The target is a core-binding (CB) domain-containing protein from Pseudonocardia: MNITGTTLGPFVAWLVTRERDEQTRRRHRMVVEHYLVWCRTERVPRHERRARYLAVPPGGITGDHAAEALERFDEFRRIQALTEVADR

The starting binder is a nanobody of 116 residues: EVQLQASGGGLVQAGGSLRLSCAASRSIFSDNAMGWYRQAPGKQRELVASIGSYGLTYYPDSVKGRFAISRDNAENTVYLQMNSLKPEDTAVYYCNTVGIDEPDFWGQGTQVTVSS

Predicted structure:
């Protein structure tokens, strides 16, 4: 059973190498979890999702904190995309 | 080994309630958002509830106020309380993680049938 490509485990592990502050890592993880759920349930075109999500972030998270988390996630996704192409 | 197997489904009259449960290994459950999905015949699987690793919940409008997700980290189990059930809720219900992509592995799920 392989669910590695569908979970946040790799992102969380990668984030440890980029962000030393545990509370910041937790905040990034919370935002990305919520963002992925939001993406899974909303019918927003893929290229509009980031901007639309940042307009209405979840309560208790500032727009700046949400933007920071998604920037880290985008960085991780670029690395993941390069790995996926190389494995083809 | 049985992982991500939902249970608790059945036949219920409209307006009724059901409680689903799903146990997973610690490695799947720990540090992952968990979700309940459903799939009716001829339809795509859709997320109907999620709960983050820190407890943040989310529901689409179609079930908001009627469904409640919870998790028990000590038992590595996620639950879905379904109230005020409608015939439109008839589907096979699955539990899985909520991550970057759609999960590659799905259990058998549990059938929920709501009669009028």
């Amino acid at each position: 059973m392989n669910i590695t490509g569908t979970t946040l485990g790799p992102f969380v592990a990668w984030l440890v190498t980029r962000e030393r502050d545990e509370q910041t890592r937790r905040r990034h993880r919370m935002v990305v979890e919520h963002y992925l759920v939001w993406c899974r349930t909303e019918r927003v075109p893929r290229h509009e999702r980031r901007a639309r999500y940042l307009a209405v972030p979840p309560g208790g998270i500032t727009g700046d904190h949400a933007a920071e988390a998604l920037e880290r996630f985008d960085e991780f996704r670029r690395i993941q995309a390069l790995t996926e192409v190389a494995d083809r | 080994e049985v992982q991500l197997q939902a249970s608790g489904g059945g036949l219920v009259q409209a307006g009724g309630s059901l409680r689903l449960s799903c146990a997973a290994s610690r490695s799947i459950f720990s540090d992952n958002a968990m979700g309940w999905y459903r799939q009716a015949p001829g339809k795509q699987r859709e997320l109907v509830a999620s709960i983050g690793s820190y407890g943040l919940t989310y529901y689409p409008d179609s079930v908001k106020g009627r469904f409640a997700i919870s998790r028990d980290n000590a038992e590595n189990t996620v639950y879905l309380q379904m109230n005020s059930l409608k015939p439109e809720d008839t589907a096979v219900y699955y539990c899985n993680t909520v991550g970057i992509d759609e999960p590659d592995f799905w259990g058998q799920g549990t059938q929920v049938t709501v009669s009028s």

The site combines the target's N-terminal stretch with a helical face running from Arg29 to Glu42. The binder's CDR2 lies along that helix, while CDR1 and CDR3 also reach the N-terminus. Numbering is sequential along each chain, not by an antibody scheme. Every structure and outcome here is computed, and none rests on a binding measurement.

What does G52A/Y58R/F105Y do to the starting binder? Gly52 grazes the target's Glu33, Tyr58 rests on its Val37 and hydrogen-bonds to its Thr41, and Phe105 meets its Met1. The step is predicted to impair binding. The variant cannot be placed reliably, so contacts offer no explanation.

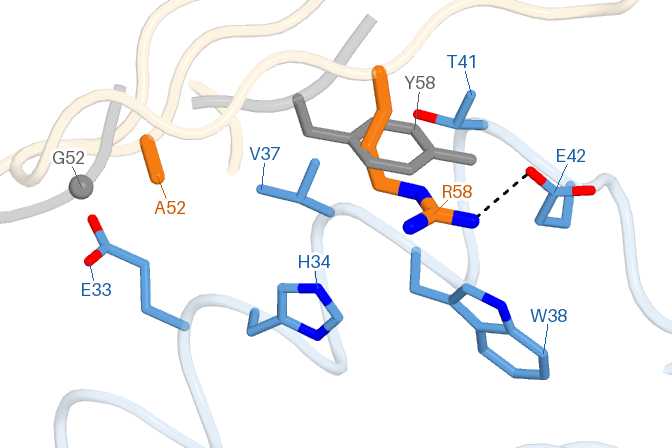
Y58R and G52A near the target's Glu33, Val37 and Thr41, with old side chains gray, new ones orange and target residues blue. Throughout, dashed lines are the polar contacts of just the one model drawn; a bond that most other predictions lack is treated as absent in the text.

What about removing two CDR3 charges with D101I/D104G? Asp101 lies against the target's Thr6, and Asp104 brushes its Asn2 and Thr6. This is predicted to be damaging, with no dependable pose to show why.

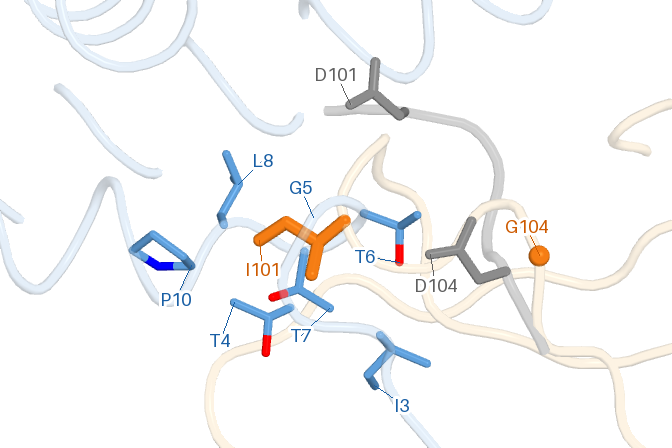
D101I and D104G, overlaid on the earlier pose, near the target's Thr4, Thr6 and Thr7.

How does G52T/V98I fare? Gly52 hardly reaches the target's Glu33, and Val98 touches its Val37. The pair is predicted to improve binding and becomes the best design so far. Thr52 now rests on Glu33, Ile98 keeps Val37, and the binder's Tyr54 gains a hydrogen bond to the target's Met30 backbone, although Tyr58 loses its bond to Thr41. The larger side chains probably fill spare room along the helix, but neither can be credited alone.

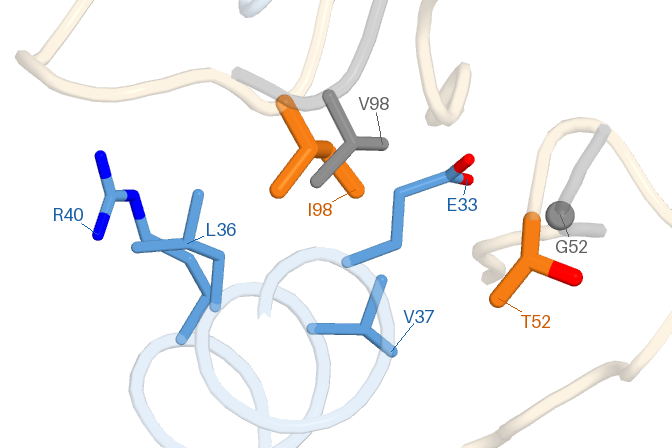
V98I and G52T beside the target's Glu33, Leu36, Val37 and Arg40.

What happens with S53Y alone? Ser53 hydrogen-bonds to the target's Glu33 through both backbone and side chain. The change is predicted to be severely damaging. Tyr53 reaches the target's Arg29 and keeps the backbone bond, but the side-chain bond goes, as does neighboring Tyr54's bond to Met30. Serine's short reach probably sets its hydroxyl just where the carboxylate can accept it.

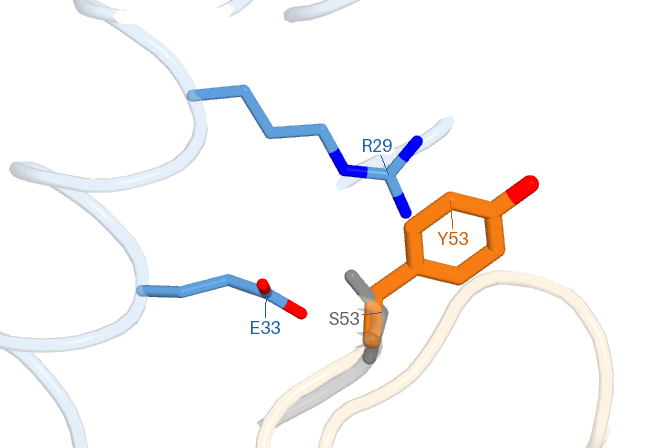
S53Y with the target's Arg29 and Glu33.

And S50K, where the binder's serine sits against the target's Val37? Binding is predicted to be greatly impaired. No credible pose emerges, though a long, charged side chain plausibly fits badly against this nonpolar spot.

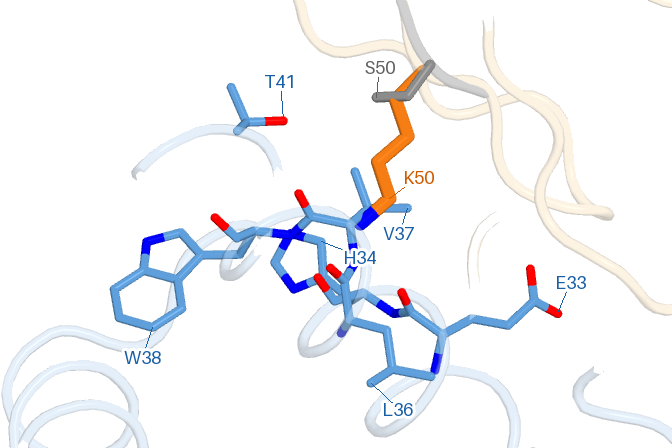
S50K, overlaid on the earlier pose, near the target's His34, Val37 and Thr41.

Where does N32Y/S53K/I100W lead? Asn32 contacts the target's Thr7 and Leu8 backbone, Ser53 holds its Glu33, and Ile100 nestles among its Leu8, Phe73, Phe76 and Arg77. The combination is predicted to be very damaging and leaves the binder's placement uncertain. All three side chains grow, so crowding is possible, and the serine hydroxyl is gone again.

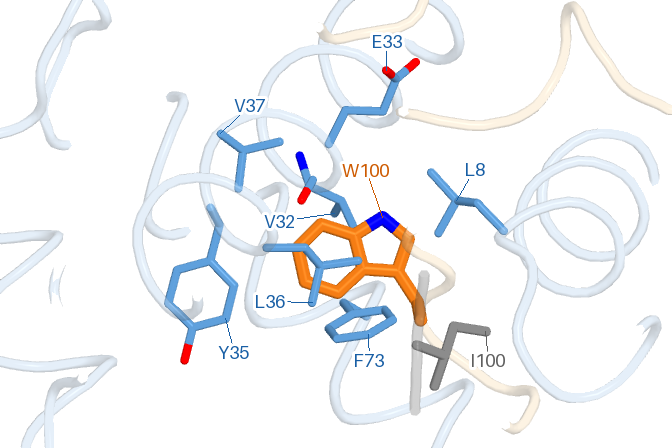
I100W, overlaid on the earlier pose, near the target's Leu8, Leu36 and Phe73.

What follows from D31G/I98N/D104N? Both aspartates now touch the target only lightly, Asp31 near Arg29 and Asp104 near Thr6, while Ile98 leans on its Val37. The step is predicted to impair binding sharply. Without a trustworthy pose, a polar amide facing the valine is only a suspect.

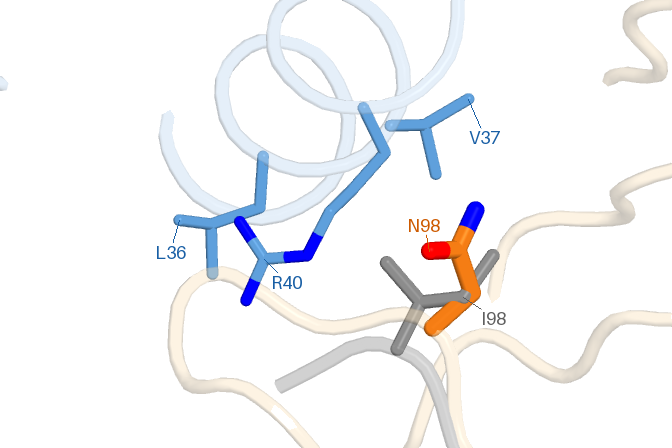
I98N, overlaid on the earlier pose, near the target's Leu36, Val37 and Arg40.

How about S53I/L56F/P103I? Ser53 bonds to the target's Glu33, while Leu56 skims its His34 and Pro103 its Thr6. These changes are predicted to be highly damaging. The pose is unresolved, but isoleucine cannot supply serine's side-chain hydrogen bond, which may contribute.

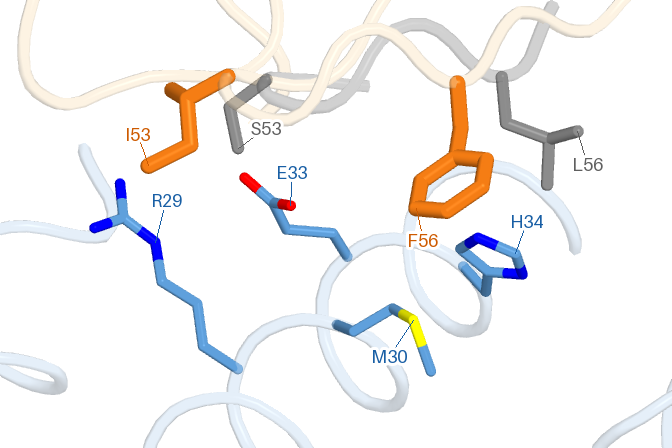
S53I and L56F near the target's Arg29, Met30, Glu33 and His34.

What does S53V/I100V/P103D bring? It replaces the same serine and proline, along with the isoleucine lying against the target's Leu8, Phe73, Phe76 and Arg77. Again the step is predicted to impair binding greatly. Val53 touches Glu33 without a side-chain bond, Val100 loses Phe76, and Asp103 only brushes the target's Arg40. Tyr54 loses its bond to Met30, as it does with S53Y, suggesting that the serine also helps seat its neighbor.

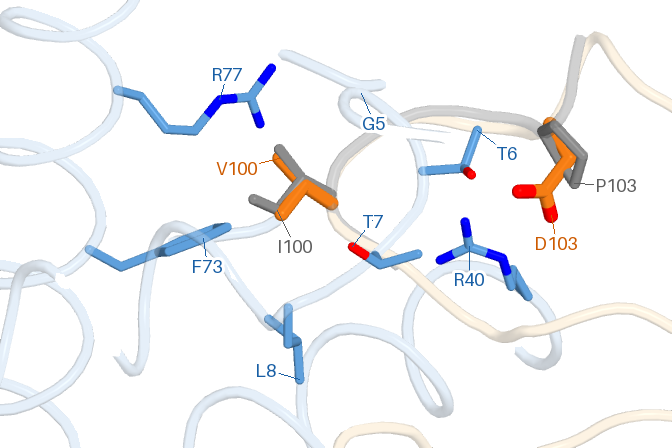
I100V and P103D near the target's Thr6, Leu8, Arg40, Phe73 and Arg77.

What should we expect of Y58M? Tyr58 currently hydrogen-bonds to the target's His34 and lies against that residue and Val37. The change is predicted to be strongly advantageous and gives the new best design so far. Met58 gives up the hydrogen bond but contacts the target's His34, Val37, Trp38 and Thr41, while Ile98 gains contact with its Arg40. A flexible, nonpolar chain probably follows this surface better than a rigid ring.

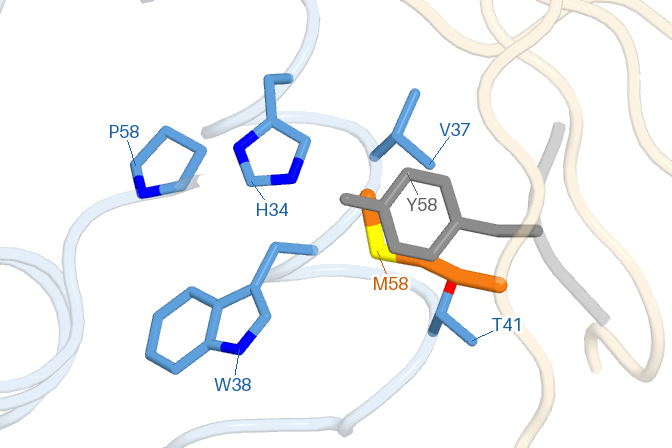
Y58M among the target's His34, Val37, Trp38 and Thr41.

What is the effect of D101N, given that Asp101 hydrogen-bonds to the target's Thr6? It is predicted to be tolerated, with essentially no difference, and is not carried forward. Asn101 makes only glancing contacts, so the aspartate's charge and bond appear dispensable here.

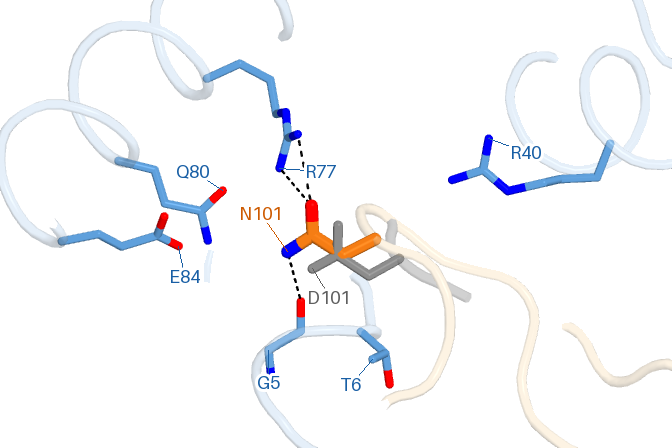
D101N near the target's Thr6, Arg40 and Arg77.

What comes of Y59N/G99D/I100L? Tyr59 grazes the target's Thr41 and Glu42, and Gly99 bonds through its backbone to Arg40. Ile100 makes backbone bonds to the target's Thr6 and Arg40 and touches its Leu8, Phe73 and Arg77. The trio is predicted to improve binding and becomes the best design so far. The pose shifts: Asp99 keeps Arg40 and bonds to the target's Met1 backbone, Leu100 moves to its Ile3, and the binder's Asp31 and Asn32 bond to its Thr4. Asn59 stays peripheral. A closer hold on the N-terminus may explain the gain, though no change is isolated.

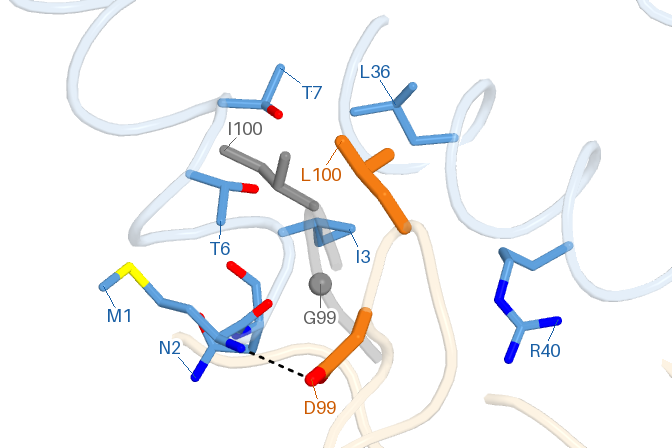
I100L and G99D near the target's Met1, Asn2, Ile3 and Arg40, with the old binder overlaid on the new pose.

How does T52H/T97S/L100E compare? Thr52 contacts the target's Glu33 and His34, Thr97 its Asn2, and Leu100 its Ile3. The step is predicted to be severely damaging. In a shifted pose, Glu100 forms salt bridges with the target's Arg49 and Arg77, but His52 loses His34, Ser97 has no stable partner, and CDR1 releases Thr4. The new charge pairs apparently cannot repay those losses.

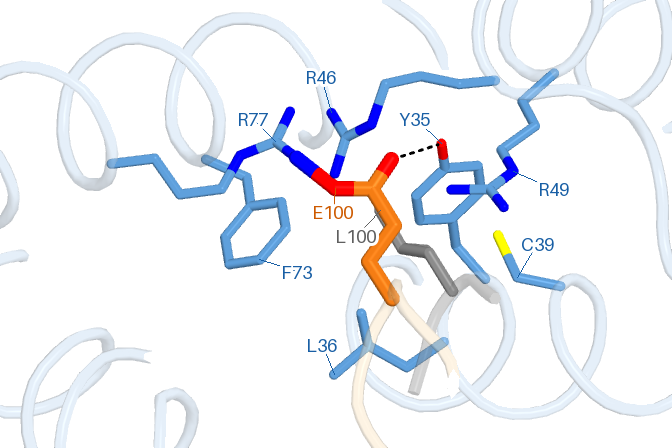
L100E near the target's Tyr35, Arg49 and Arg77, with the old binder overlaid on the new pose.

What about S53R/L56I/L100S? Ser53 bonds to the target's Glu33, Leu56 touches its His34 and Gly59, and Leu100 covers its Ile3. Binding is predicted to be heavily impaired. Arg53 loses the side-chain bond and sits near the target's Arg29, where like charges probably repel. Ile56 keeps only His34, and Ser100 leaves Ile3.

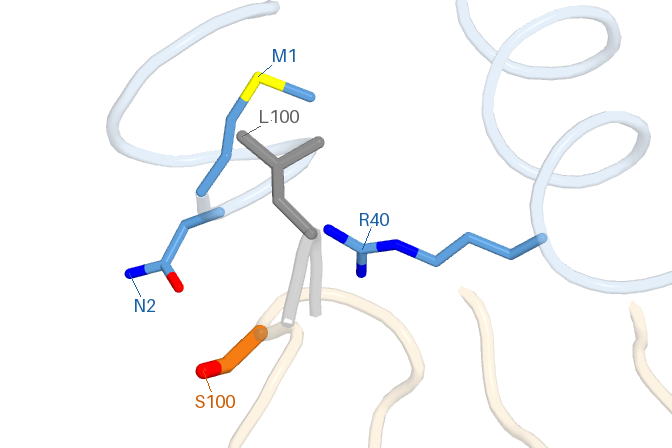
L100S near the target's Met1, Asn2 and Arg40, with the old binder overlaid on the new pose.

What if T52G/I98V/L100I restores three starting residues? Thr52 meets the target's Glu33 and His34, Ile98 spans its Ile3, Val37 and Arg40, and Leu100 also touches Ile3. This is predicted to be very damaging. The pose moves, Gly52 scarcely reaches the helix, Val98 loses Ile3, and Ile100 turns toward the target's Leu36, Phe73 and Arg77. CDR1's bonds to Thr4 vanish too, suggesting that the N-terminal hold depends on side-chain shape.

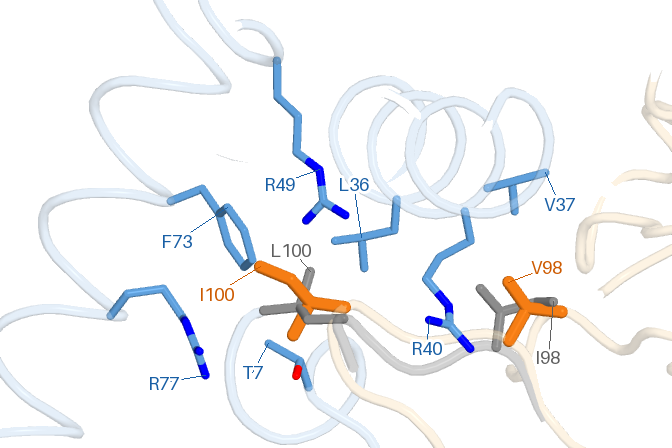
L100I and I98V near the target's Leu36, Val37, Arg40 and Phe73, with the old binder overlaid on the new pose.

Where does A33P/T52S/S53F take us? The binder's Ala33 lightly touches the target's Ile3, Glu33 and Val37, while Thr52 and Ser53 both engage Glu33. The step is predicted to impair binding greatly. The binder shifts, bringing Pro33 to the target's Leu8 and Phe53 to its Arg29, while Ser52 only skims Glu33. Losing the side-chain bond at 53 and the bonds to Thr4 probably outweighs these new contacts.

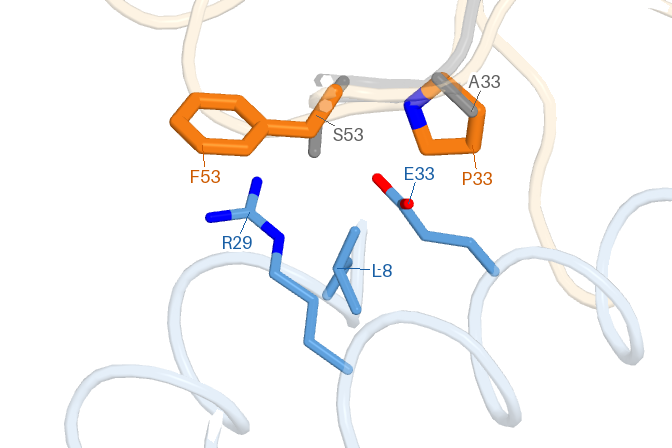
S53F and A33P near the target's Leu8, Arg29 and Glu33, with the old binder overlaid on the new pose.

How does N32Y/A33V/L56Q turn out? Asn32 hydrogen-bonds to the target's Thr4, Ala33 makes only light contacts, and Leu56 rests on the target's His34 and Gly59. It is predicted to be damaging. In an altered pose, Tyr32 meets the target's Ile3 and Thr6 and Val33 its Glu33, but the Thr4 bonds disappear and Gln56 leaves His34. Added bulk in CDR1 may displace the binder.

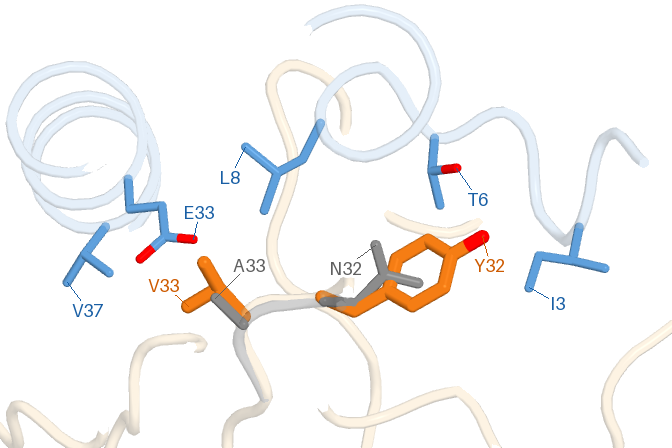
N32Y and A33V near the target's Ile3, Thr6 and Glu33, with the old binder overlaid on the new pose.

What does T52R/D99I/L100I do? Thr52 lies against the target's Glu33 and His34, Asp99 engages its Met1, Asn2 and Arg40, and Leu100 touches its Ile3. The changes are predicted to be severely damaging. No reliable pose is found, so the cause stays open, although both the helix and N-terminal contacts are put at risk.

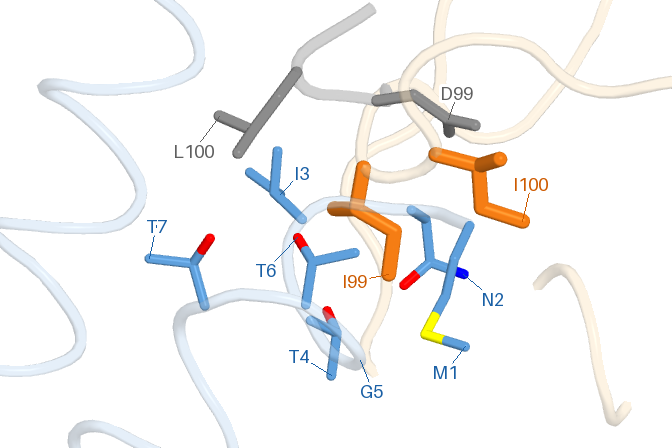
D99I and L100I, overlaid on the earlier pose, near the target's Met1, Asn2 and Ile3.

The best design overall carries G52T/Y58M/Y59N/V98I/G99D/I100L, has a confidently modelled interface, and is predicted to bind far better than the start: EVQLQASGGGLVQAGGSLRLSCAASRSIFSDNAMGWYRQAPGKQRELVASITSYGLTMNPDSVKGRFAISRDNAENTVYLQMNSLKPEDTAVYYCNTIDLDEPDFWGQGTQVTVSS

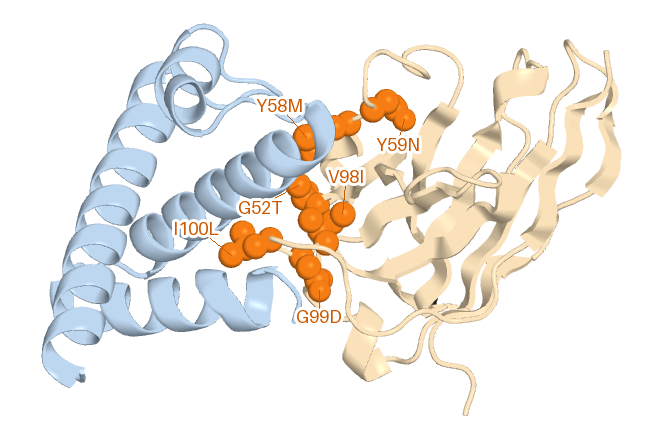
The whole final complex, with the target pale blue, the binder pale orange and side chains that differ from the start as orange spheres.

So what does this target want? Along its helix, the predictions favor flexible, nonpolar methionine at binder position 58, against His34, Val37, Trp38 and Thr41, and a small hydroxyl at 53 for Glu33. Single changes support both, along with keeping serine rather than lysine at 50.

On the evidence of combined changes, the predictions also favor compact Thr52 against the helix and hydrophobic Ile98 bridging the target's Ile3, Val37 and Arg40. At the N-terminus they favor Asp99 bonding to the target's Met1, Leu100 covering its Ile3, and Asp31 and Asn32 bonding to its Thr4. They argue against bulk at 53, positive charge beside the target's Arg29, and trading the N-terminal hold for salt bridges elsewhere.